# Reading a nanobody interface, swap by swap

The surface this nanobody covers is mostly loop, with a little strand. It belongs to a CHY-type domain-containing protein from Actinomycetes, and it offers neighbouring cysteines, several charged side chains and a hydrophobic stretch around a tryptophan.

Target: MADPLIGGVGCPHWSTSRDIVAIRFHCCGRTYPCLHCHDEAEGHRIVTWPRALFDTGDAVLCRACGHWMTVQAYLDSGSCCPGCAASFNPGCSRHAHLYFDVDGV

Starting nanobody: EVQLVESGGGLVQAGGSLRLSCAASGFTSDDYLGYWYRQAPGKQRVVVASITYHGRAYYSNSVKGRFTISRDNAKNTVYLQMNSLKPEDTAVYYCARITYERGRNIEHWGQGTQVTVSS

Predicted starting complex, target first:
Amino acid sequence: MADPLIGGVGCPHWSTSRDIVAIRFHCCGRTYPCLHCHDEAEGHRIVTWPRALFDTGDAVLCRACGHWMTVQAYLDSGSCCPGCAASFNPGCSRHAHLYFDVDGV
Amino acid sequence: EVQLVESGGGLVQAGGSLRLSCAASGFTSDDYLGYWYRQAPGKQRVVVASITYHGRAYYSNSVKGRFTISRDNAKNTVYLQMNSLKPEDTAVYYCARITYERGRNIEHWGQGTQVTVSS
Repeated sequence: MADPLIGGVGCPHWSTSRDIVAIRFHCCGRTYPCLHCHDEAEGHRIVTWPRALFDTGDAVLCRACGHWMTVQAYLDSGSCCPGCAASFNPGCSRHAHLYFDVDGV
Repeated sequence: EVQLVESGGGLVQAGGSLRLSCAASGFTSDDYLGYWYRQAPGKQRVVVASITYHGRAYYSNSVKGRFTISRDNAKNTVYLQMNSLKPEDTAVYYCARITYERGRNIEHWGQGTQVTVSS
């Protein structure tokens, strides 16, 4: 049984103690701890959040405290939750391009 | 071959409303991610609204509260209702769809329709 979304850590695919971020995926509006959890549950492939929407949606959830962030707030966070100061896995920022359109205009 | 065709653009006074339509031909699936983009003169094309595979809508801050994206699957059409129009909304508006086919995301684009908002 997977850990609860709030208060839990990781998923079957990512299981470090700092895996406390979940993503509301742009393509579907549904929240999963990682892209593999999304792909197992959904019948479509991920489409990233477009840059024009980085400031408007609750796209990233801190699972430690339940604080929601826009994409931009997450990218600016320095791998710390702005709501509770919990540390996120810093490797998650290396994978931001899988969820958000950080490379394009 | 899937073709998207925008219509409903035109000239309108500030404070007015327009409804854009994006009709698809040659395509029968309701499983897509829909977008409206706009490109103002001398600017890059940007997303103004999206509607997800499951019908959830998102809006850029510049149009939130004034524009509504929706779709009618029976007519194979995505709409953009634009209310309280401002001169800053003047742009060519493009619709787009992303479908998932044979393991790939496929982008489909319309030709664009001009919206001009006069003060």

Numbering runs sequentially along each chain, not by an antibody scheme. Every structure here is computed, and every outcome comes from comparing predicted interfaces, not from measurement. Each round makes its swaps on the current lead, the best design so far.

## Round 1: H54S+N105Y+E107I

Is predicted binding lower or higher after H54S+N105Y+E107I?

Prediction: Much lower.

In the starting binder, His54 of CDR2 rests against target Cys28 and Arg30 and hydrogen-bonds to Glu42. In CDR3, Asn105 bonds to the backbone of target Ile46, while Glu107 has no lasting contact. The variant cannot be placed reliably, and we cannot blame any single swap.

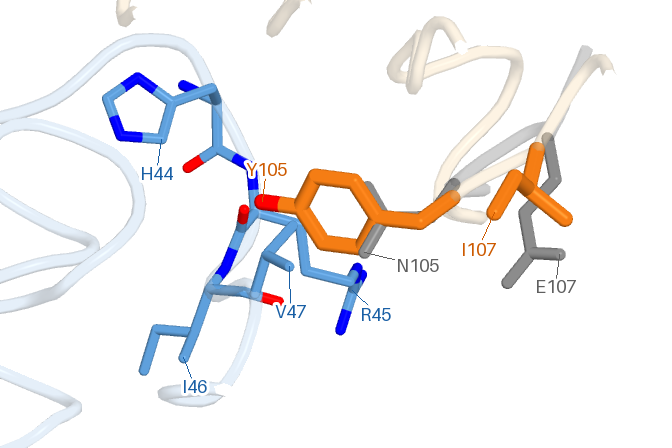
N105Y and E107I laid onto the earlier pose near target His44, Arg45, Ile46 and Val47, with old side chains gray, new ones orange and target residues blue. Here and below, any dashes link polar atoms that lie close in one sampled model; the text counts only contacts that most of the models share.

## Round 2: T99V

Is the T99V variant worse at binding than the current lead?

Prediction: No, it's better.

Neither threonine nor valine at this CDR3 position holds a steady contact, so the effect is probably indirect. Binder Tyr53 gains contact with target Cys28 and a hydrogen bond to Glu42. Target Cys27 trades its backbone bond with binder Tyr53 for one with Tyr100, and loses contact with binder Leu33 and Thr52. We carry T99V forward.

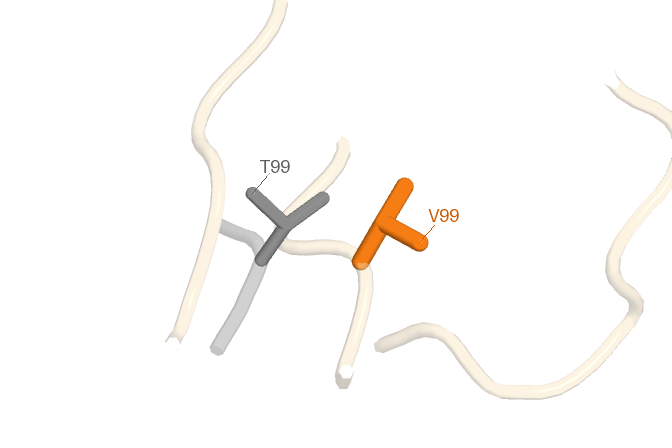
T99V, with no target residue near enough to draw.

## Round 3: E101G

Can you tell whether E101G is likely to hurt the interaction?

Prediction: Yes, it likely hurts badly.

Binder Glu101 only grazes target Gly43, yet with glycine the nanobody finds no convincing placement. So faint a contact does not explain this; perhaps glycine makes CDR3 too flexible.

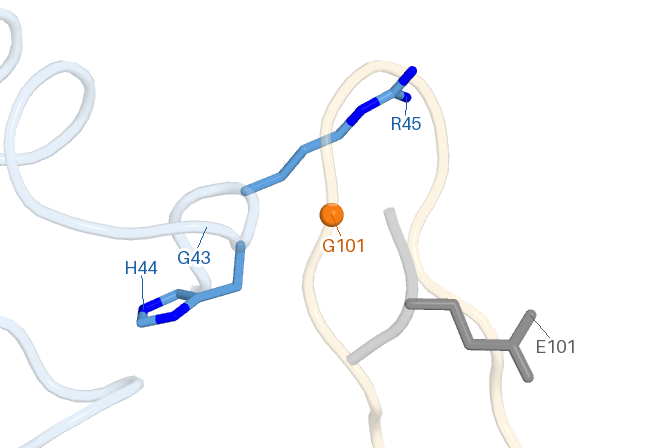
E101G laid onto the earlier pose beside target Gly43, His44 and Arg45.

## Round 4: H54N

Is this a worse binder after H54N?

Prediction: Yes, it binds far worse.

In the current lead, His54 lies against target Arg30 and hydrogen-bonds to it. Asparagine is smaller but can also form hydrogen bonds. Its contacts are unknown because the modelled placement becomes uncertain, leaving the large drop unexplained.

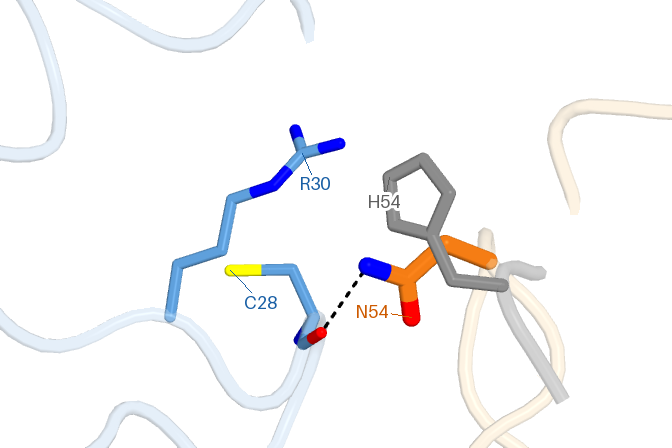
H54N beside target Cys28 and Arg30.

## Round 5: Y58D

Suppose Y58D is present. Does the nanobody become a poorer binder?

Prediction: No, a better one.

Tyr58 in CDR2 leans on target His26 and Trp49. Aspartate keeps the Trp49 contact and forms a salt bridge with target Arg24, while binder Tyr35 settles against His26. Giving the arginine an opposite charge plausibly accounts for the gain. Y58D joins the current lead.

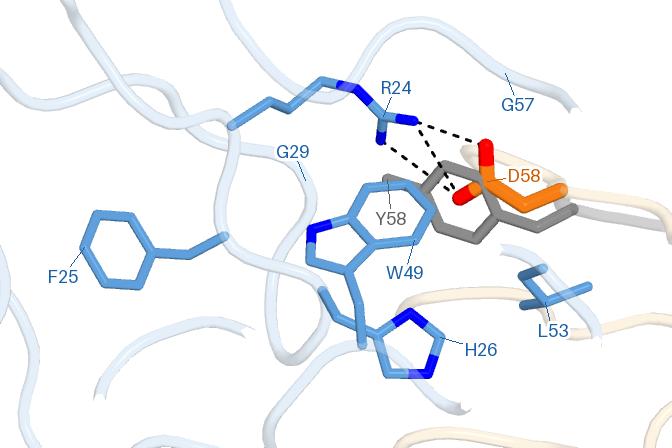
Y58D among target residues including Arg24, His26 and Trp49.

## Round 6: Y59F

If we introduce Y59F, should we expect the binder to improve?

Prediction: No, expect no meaningful change.

Tyr59 in CDR2 hydrogen-bonds to target Thr56 through its backbone. Phenylalanine lacks only the side-chain hydroxyl and makes the same bond. We keep tyrosine.

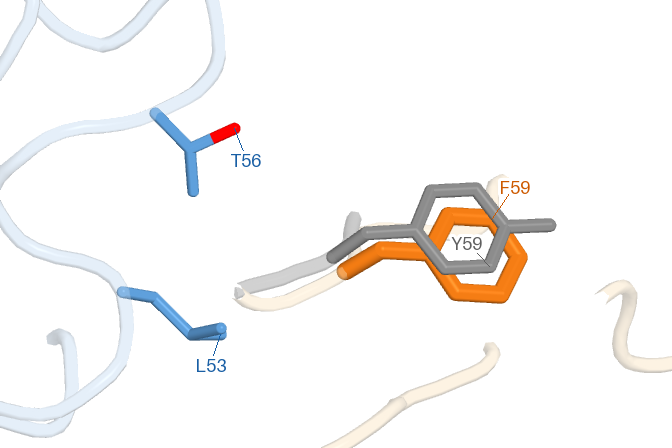
Y59F near target Leu53 and Thr56.

## Round 7: Y59S

Does Y59S leave predicted binding lower or higher?

Prediction: Neither; essentially the same.

Now the whole ring goes, and binder Ser59 still makes the backbone bond to target Thr56. The side chain apparently contributes little here. The current lead stands.

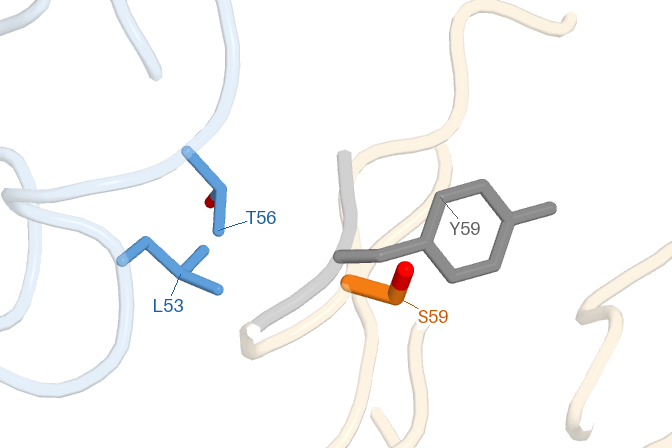
Y59S near target Leu53 and Thr56.

## Round 8: H54N+G103Y+R104E

Is the H54N+G103Y+R104E variant worse at binding than the current lead?

Prediction: No, they're comparable.

Binder Asn54 bonds to the backbone of target Cys28, replacing histidine's hold on Arg30. In CDR3, Gly103 brushes target Gly43 and Arg45, Tyr103 brushes only Arg45, and position 104 has no stable contact either way. H54N is costly alone, so one or both CDR3 swaps seem to compensate, though the contacts do not show how. We do not adopt this variant.

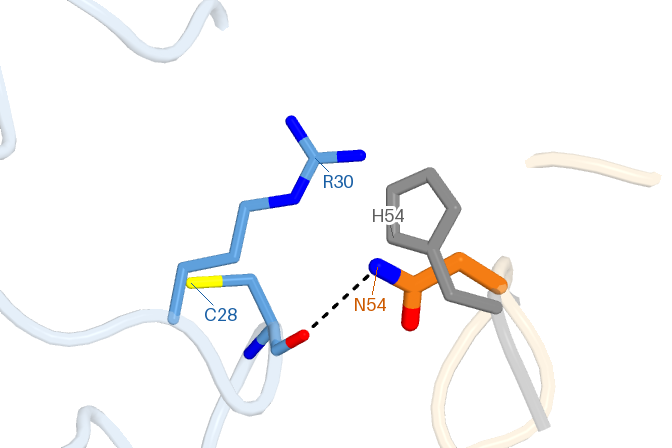
The H54N swap of this variant, with target Cys28 and Arg30.

## Round 9: Y35K

Would you say Y35K is likely to hurt the interaction?

Prediction: Yes, it likely does.

Tyr35 in CDR1 both presses against target His26 and hydrogen-bonds to it. Lysine hardly reaches that histidine. A flexible, charged chain seems a poor substitute for a flat ring with a polar tip.

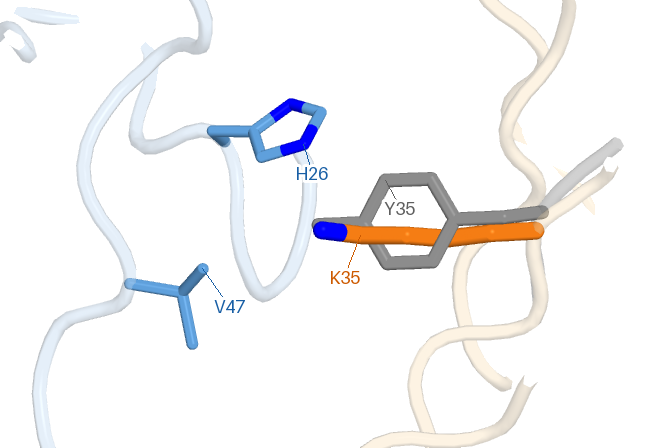
Y35K beside target His26 and Val47.

## Round 10: T52F

After T52F, is the nanobody a worse binder than the current lead?

Prediction: Yes, far worse.

Thr52 in CDR2 sits against target Cys28. With phenylalanine, no dependable binding position emerges. A reasonable inference is that the ring is too bulky to fit against the cysteine loop.

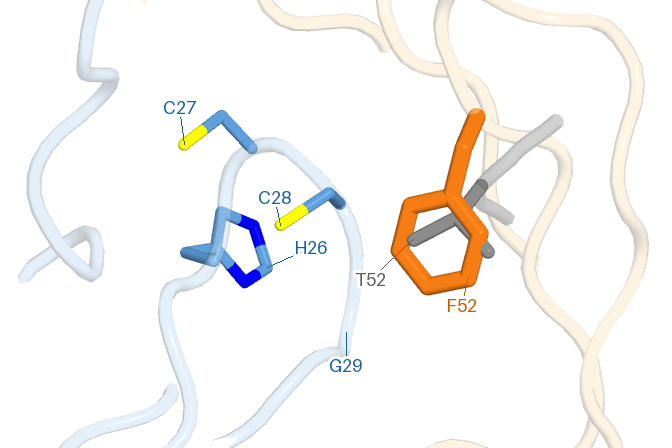
T52F beside target His26, Cys27, Cys28 and Gly29.

## Round 11: R56G

Suppose we make R56G. Do we get a poorer binder?

Prediction: No, about as good as before.

Arg56 in CDR2 touches target Arg24, bringing positive charges together. Glycine removes both the contact and the likely repulsion, and these effects may cancel. The current lead is unchanged.

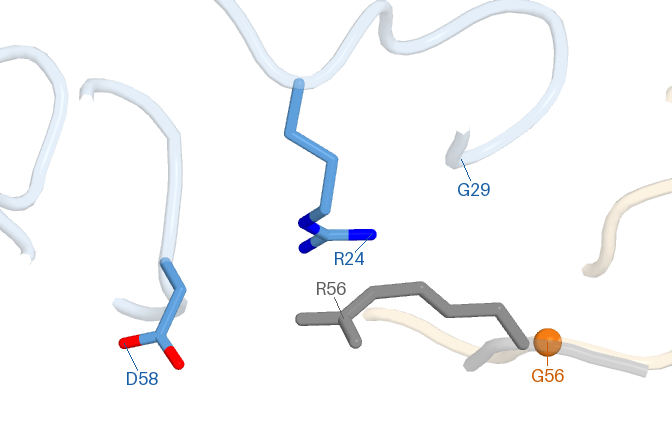
R56G near target Arg24, Gly29 and Asp58.

## Round 12: H54N+R56I+G103Y

If we introduce H54N+R56I+G103Y, should we expect improvement?

Prediction: Yes, improvement is expected.

Binder Ile56 rests on target Gly29, and the like-charge pairing with Arg24 is gone. Binder Asn54 again exchanges target Arg30 for the Cys28 backbone, while binder Tyr103 only skims target Arg45. Binder Tyr53 and Asn61 gain hydrogen bonds to target Arg30 and Thr56, respectively.

Isoleucine may help by supplying contact without charge. But this variant also differs from round 8 in keeping Arg104, so no swap earns sole credit. All three go forward.

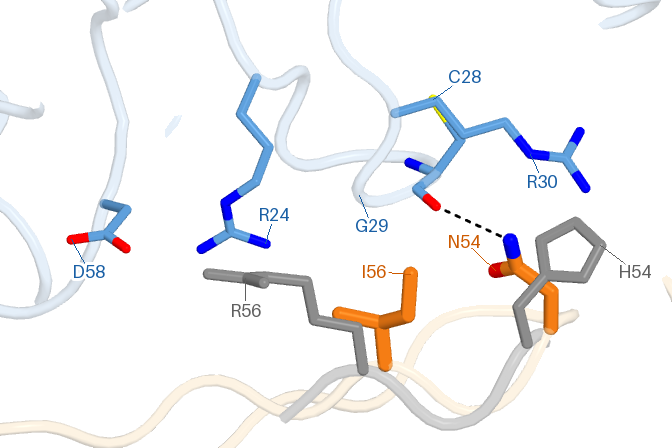
R56I and H54N with target residues including Arg24, Cys28, Gly29 and Arg30.

## Round 13: T52S+N54Y+D58V

Is predicted binding lower or higher with T52S+N54Y+D58V?

Prediction: Far lower.

Binder Ser52 keeps touching target Cys28 and bonds to its backbone, while Tyr54 gives up asparagine's bond there to lie against target Cys28 and Arg30. Binder Val58 contacts target Trp49 and Leu53 but cannot form the Arg24 salt bridge. Binder Tyr53 also lets go of target Cys28, Arg30 and Glu42. The lost charge pair is a plausible cause, though it is not isolated.

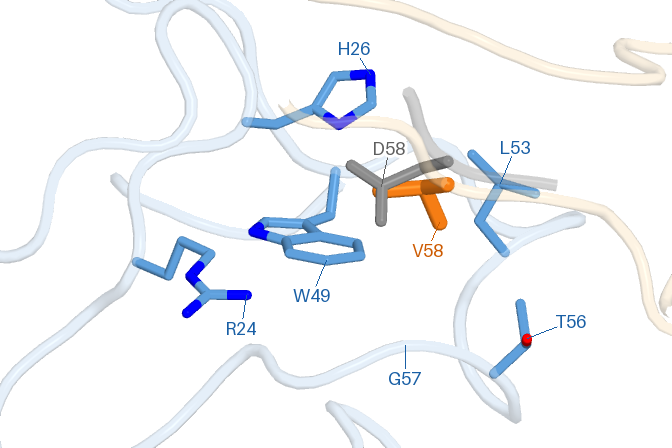
D58V among target residues including Arg24, Trp49 and Leu53.

## Round 14: Y53S+Y100L+R104G

Does the Y53S+Y100L+R104G variant bind worse than the current lead?

Prediction: No, the two are comparable.

Serine at binder position 53 gives up tyrosine's contacts with target Cys28, Arg30, Glu42 and His44. In CDR3, Leu100 touches target Cys27 and His44 without tyrosine's bond to the Cys27 backbone, and position 104 grazes target Arg45 either way. Binder Asn54 and Asn61 lose hydrogen bonds, while binder Lys64 meets target Thr56. The contacts do not explain why so much loss costs so little. We keep the current lead.

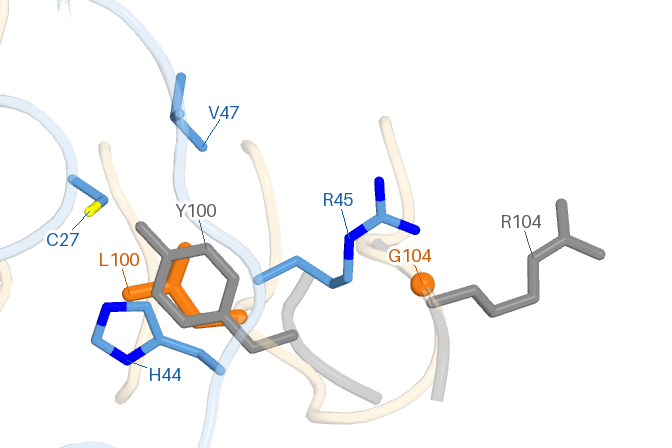
Y100L and R104G near target Cys27, His44, Arg45 and Val47.

## Round 15: S50Y

Could you say whether S50Y is likely to hurt the interaction?

Prediction: Yes, it likely hurts a great deal.

Ser50 in CDR2 lightly touches target His26 and Leu53. Tyrosine presses on both, and the nanobody shifts. Binder Leu33 and Tyr37 find new contacts, but binder Tyr35, Val47 and Tyr53 lose their packing against target His26, Pro50 and Cys28, respectively. The ring seems to act as a wedge.

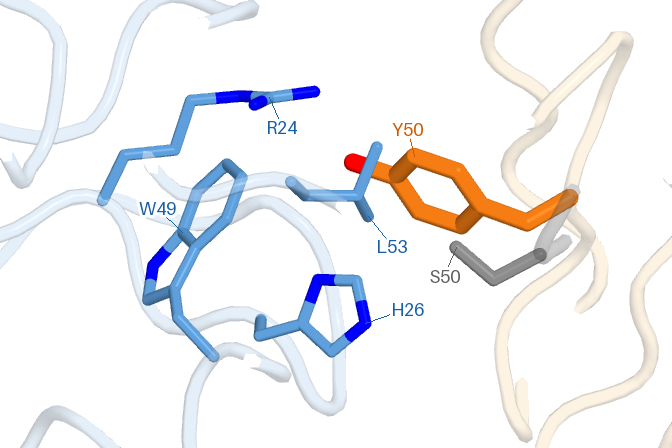
S50Y among target Arg24, His26, Trp49 and Leu53.

## Round 16: Y53S

Is this a worse binder after Y53S alone?

Prediction: No, it binds about the same.

Serine again loses the ring's contacts with target Cys28 and His44 and its hydrogen bonds to Arg30 and Glu42. Binder Asn54 loses its bond too. Meanwhile binder Lys64 bonds to target Thr56 and binder Tyr100 settles on target Cys27, which may compensate. A well-connected residue need not be essential. The swap is not kept.

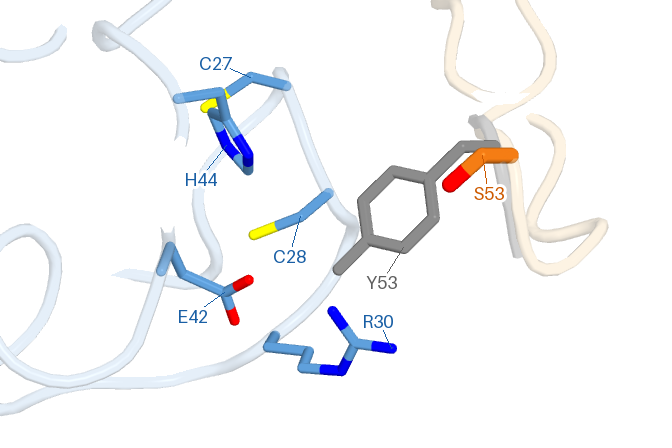
Y53S with target Cys27, Cys28, Arg30, Glu42 and His44.

## Round 17: N54Y+D58T+Y59L

Should we expect the binder to improve with N54Y+D58T+Y59L?

Prediction: No, expect a steep decline.

Binder Tyr54 trades the bond to the target Cys28 backbone for contact with Cys28 and Arg30 and bonds to Arg30 and Glu42, while binder Tyr53 loses its Arg30 bond. Binder Thr58 touches target Trp49 and Leu53 without the salt bridge, and Leu59 keeps the backbone bond to target Thr56. As in round 13, Tyr54 arrives just as Asp58 leaves, so we cannot separate their effects.

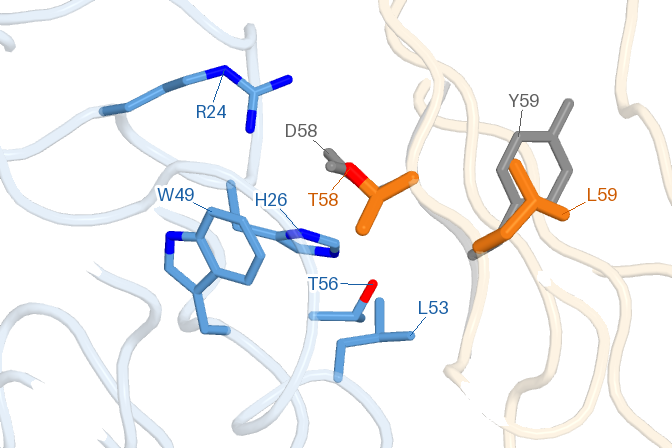
D58T and Y59L near target Arg24, His26, Trp49, Leu53 and Thr56.

## T99V+Y58D+H54N+R56I+G103Y

The best design overall comes from round 12. It carries these five swaps, has a confidently modelled interface and is predicted to bind far better than the start.

Final nanobody: EVQLVESGGGLVQAGGSLRLSCAASGFTSDDYLGYWYRQAPGKQRVVVASITYNGIADYSNSVKGRFTISRDNAKNTVYLQMNSLKPEDTAVYYCARIVYERYRNIEHWGQGTQVTVSS

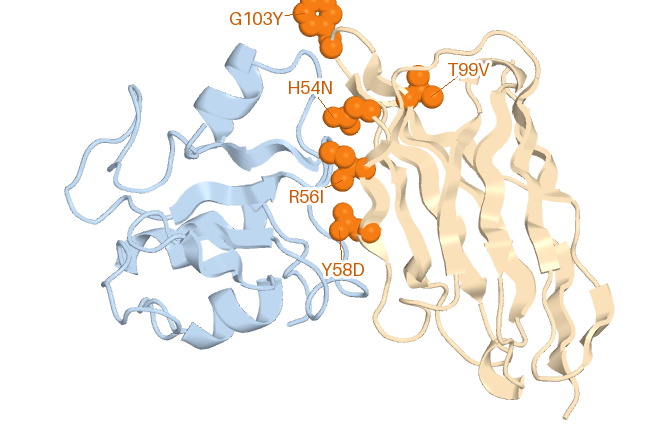
The final complex, with the target pale blue, the binder pale orange and side chains that differ from the start as orange spheres.

So what does this target want? The predictions favor aspartate at binder position 58, facing target Arg24, and tyrosine at 35, against target His26. They favor small side chains at binder positions 50 and 52. In CDR3 they prefer Val99 to threonine and Glu101 to glycine, although neither makes much contact. Binder Asn54, hydrophobic Ile56 and Tyr103 are favored as a set. Binder position 59 works through its backbone and tolerates change, and even Tyr53 can give way to serine.

On the binder, the predictions argue against aromatic rings at 50 or 52, lysine at 35, glycine at 101, H54N on its own, and Tyr54 combined with the loss of Asp58.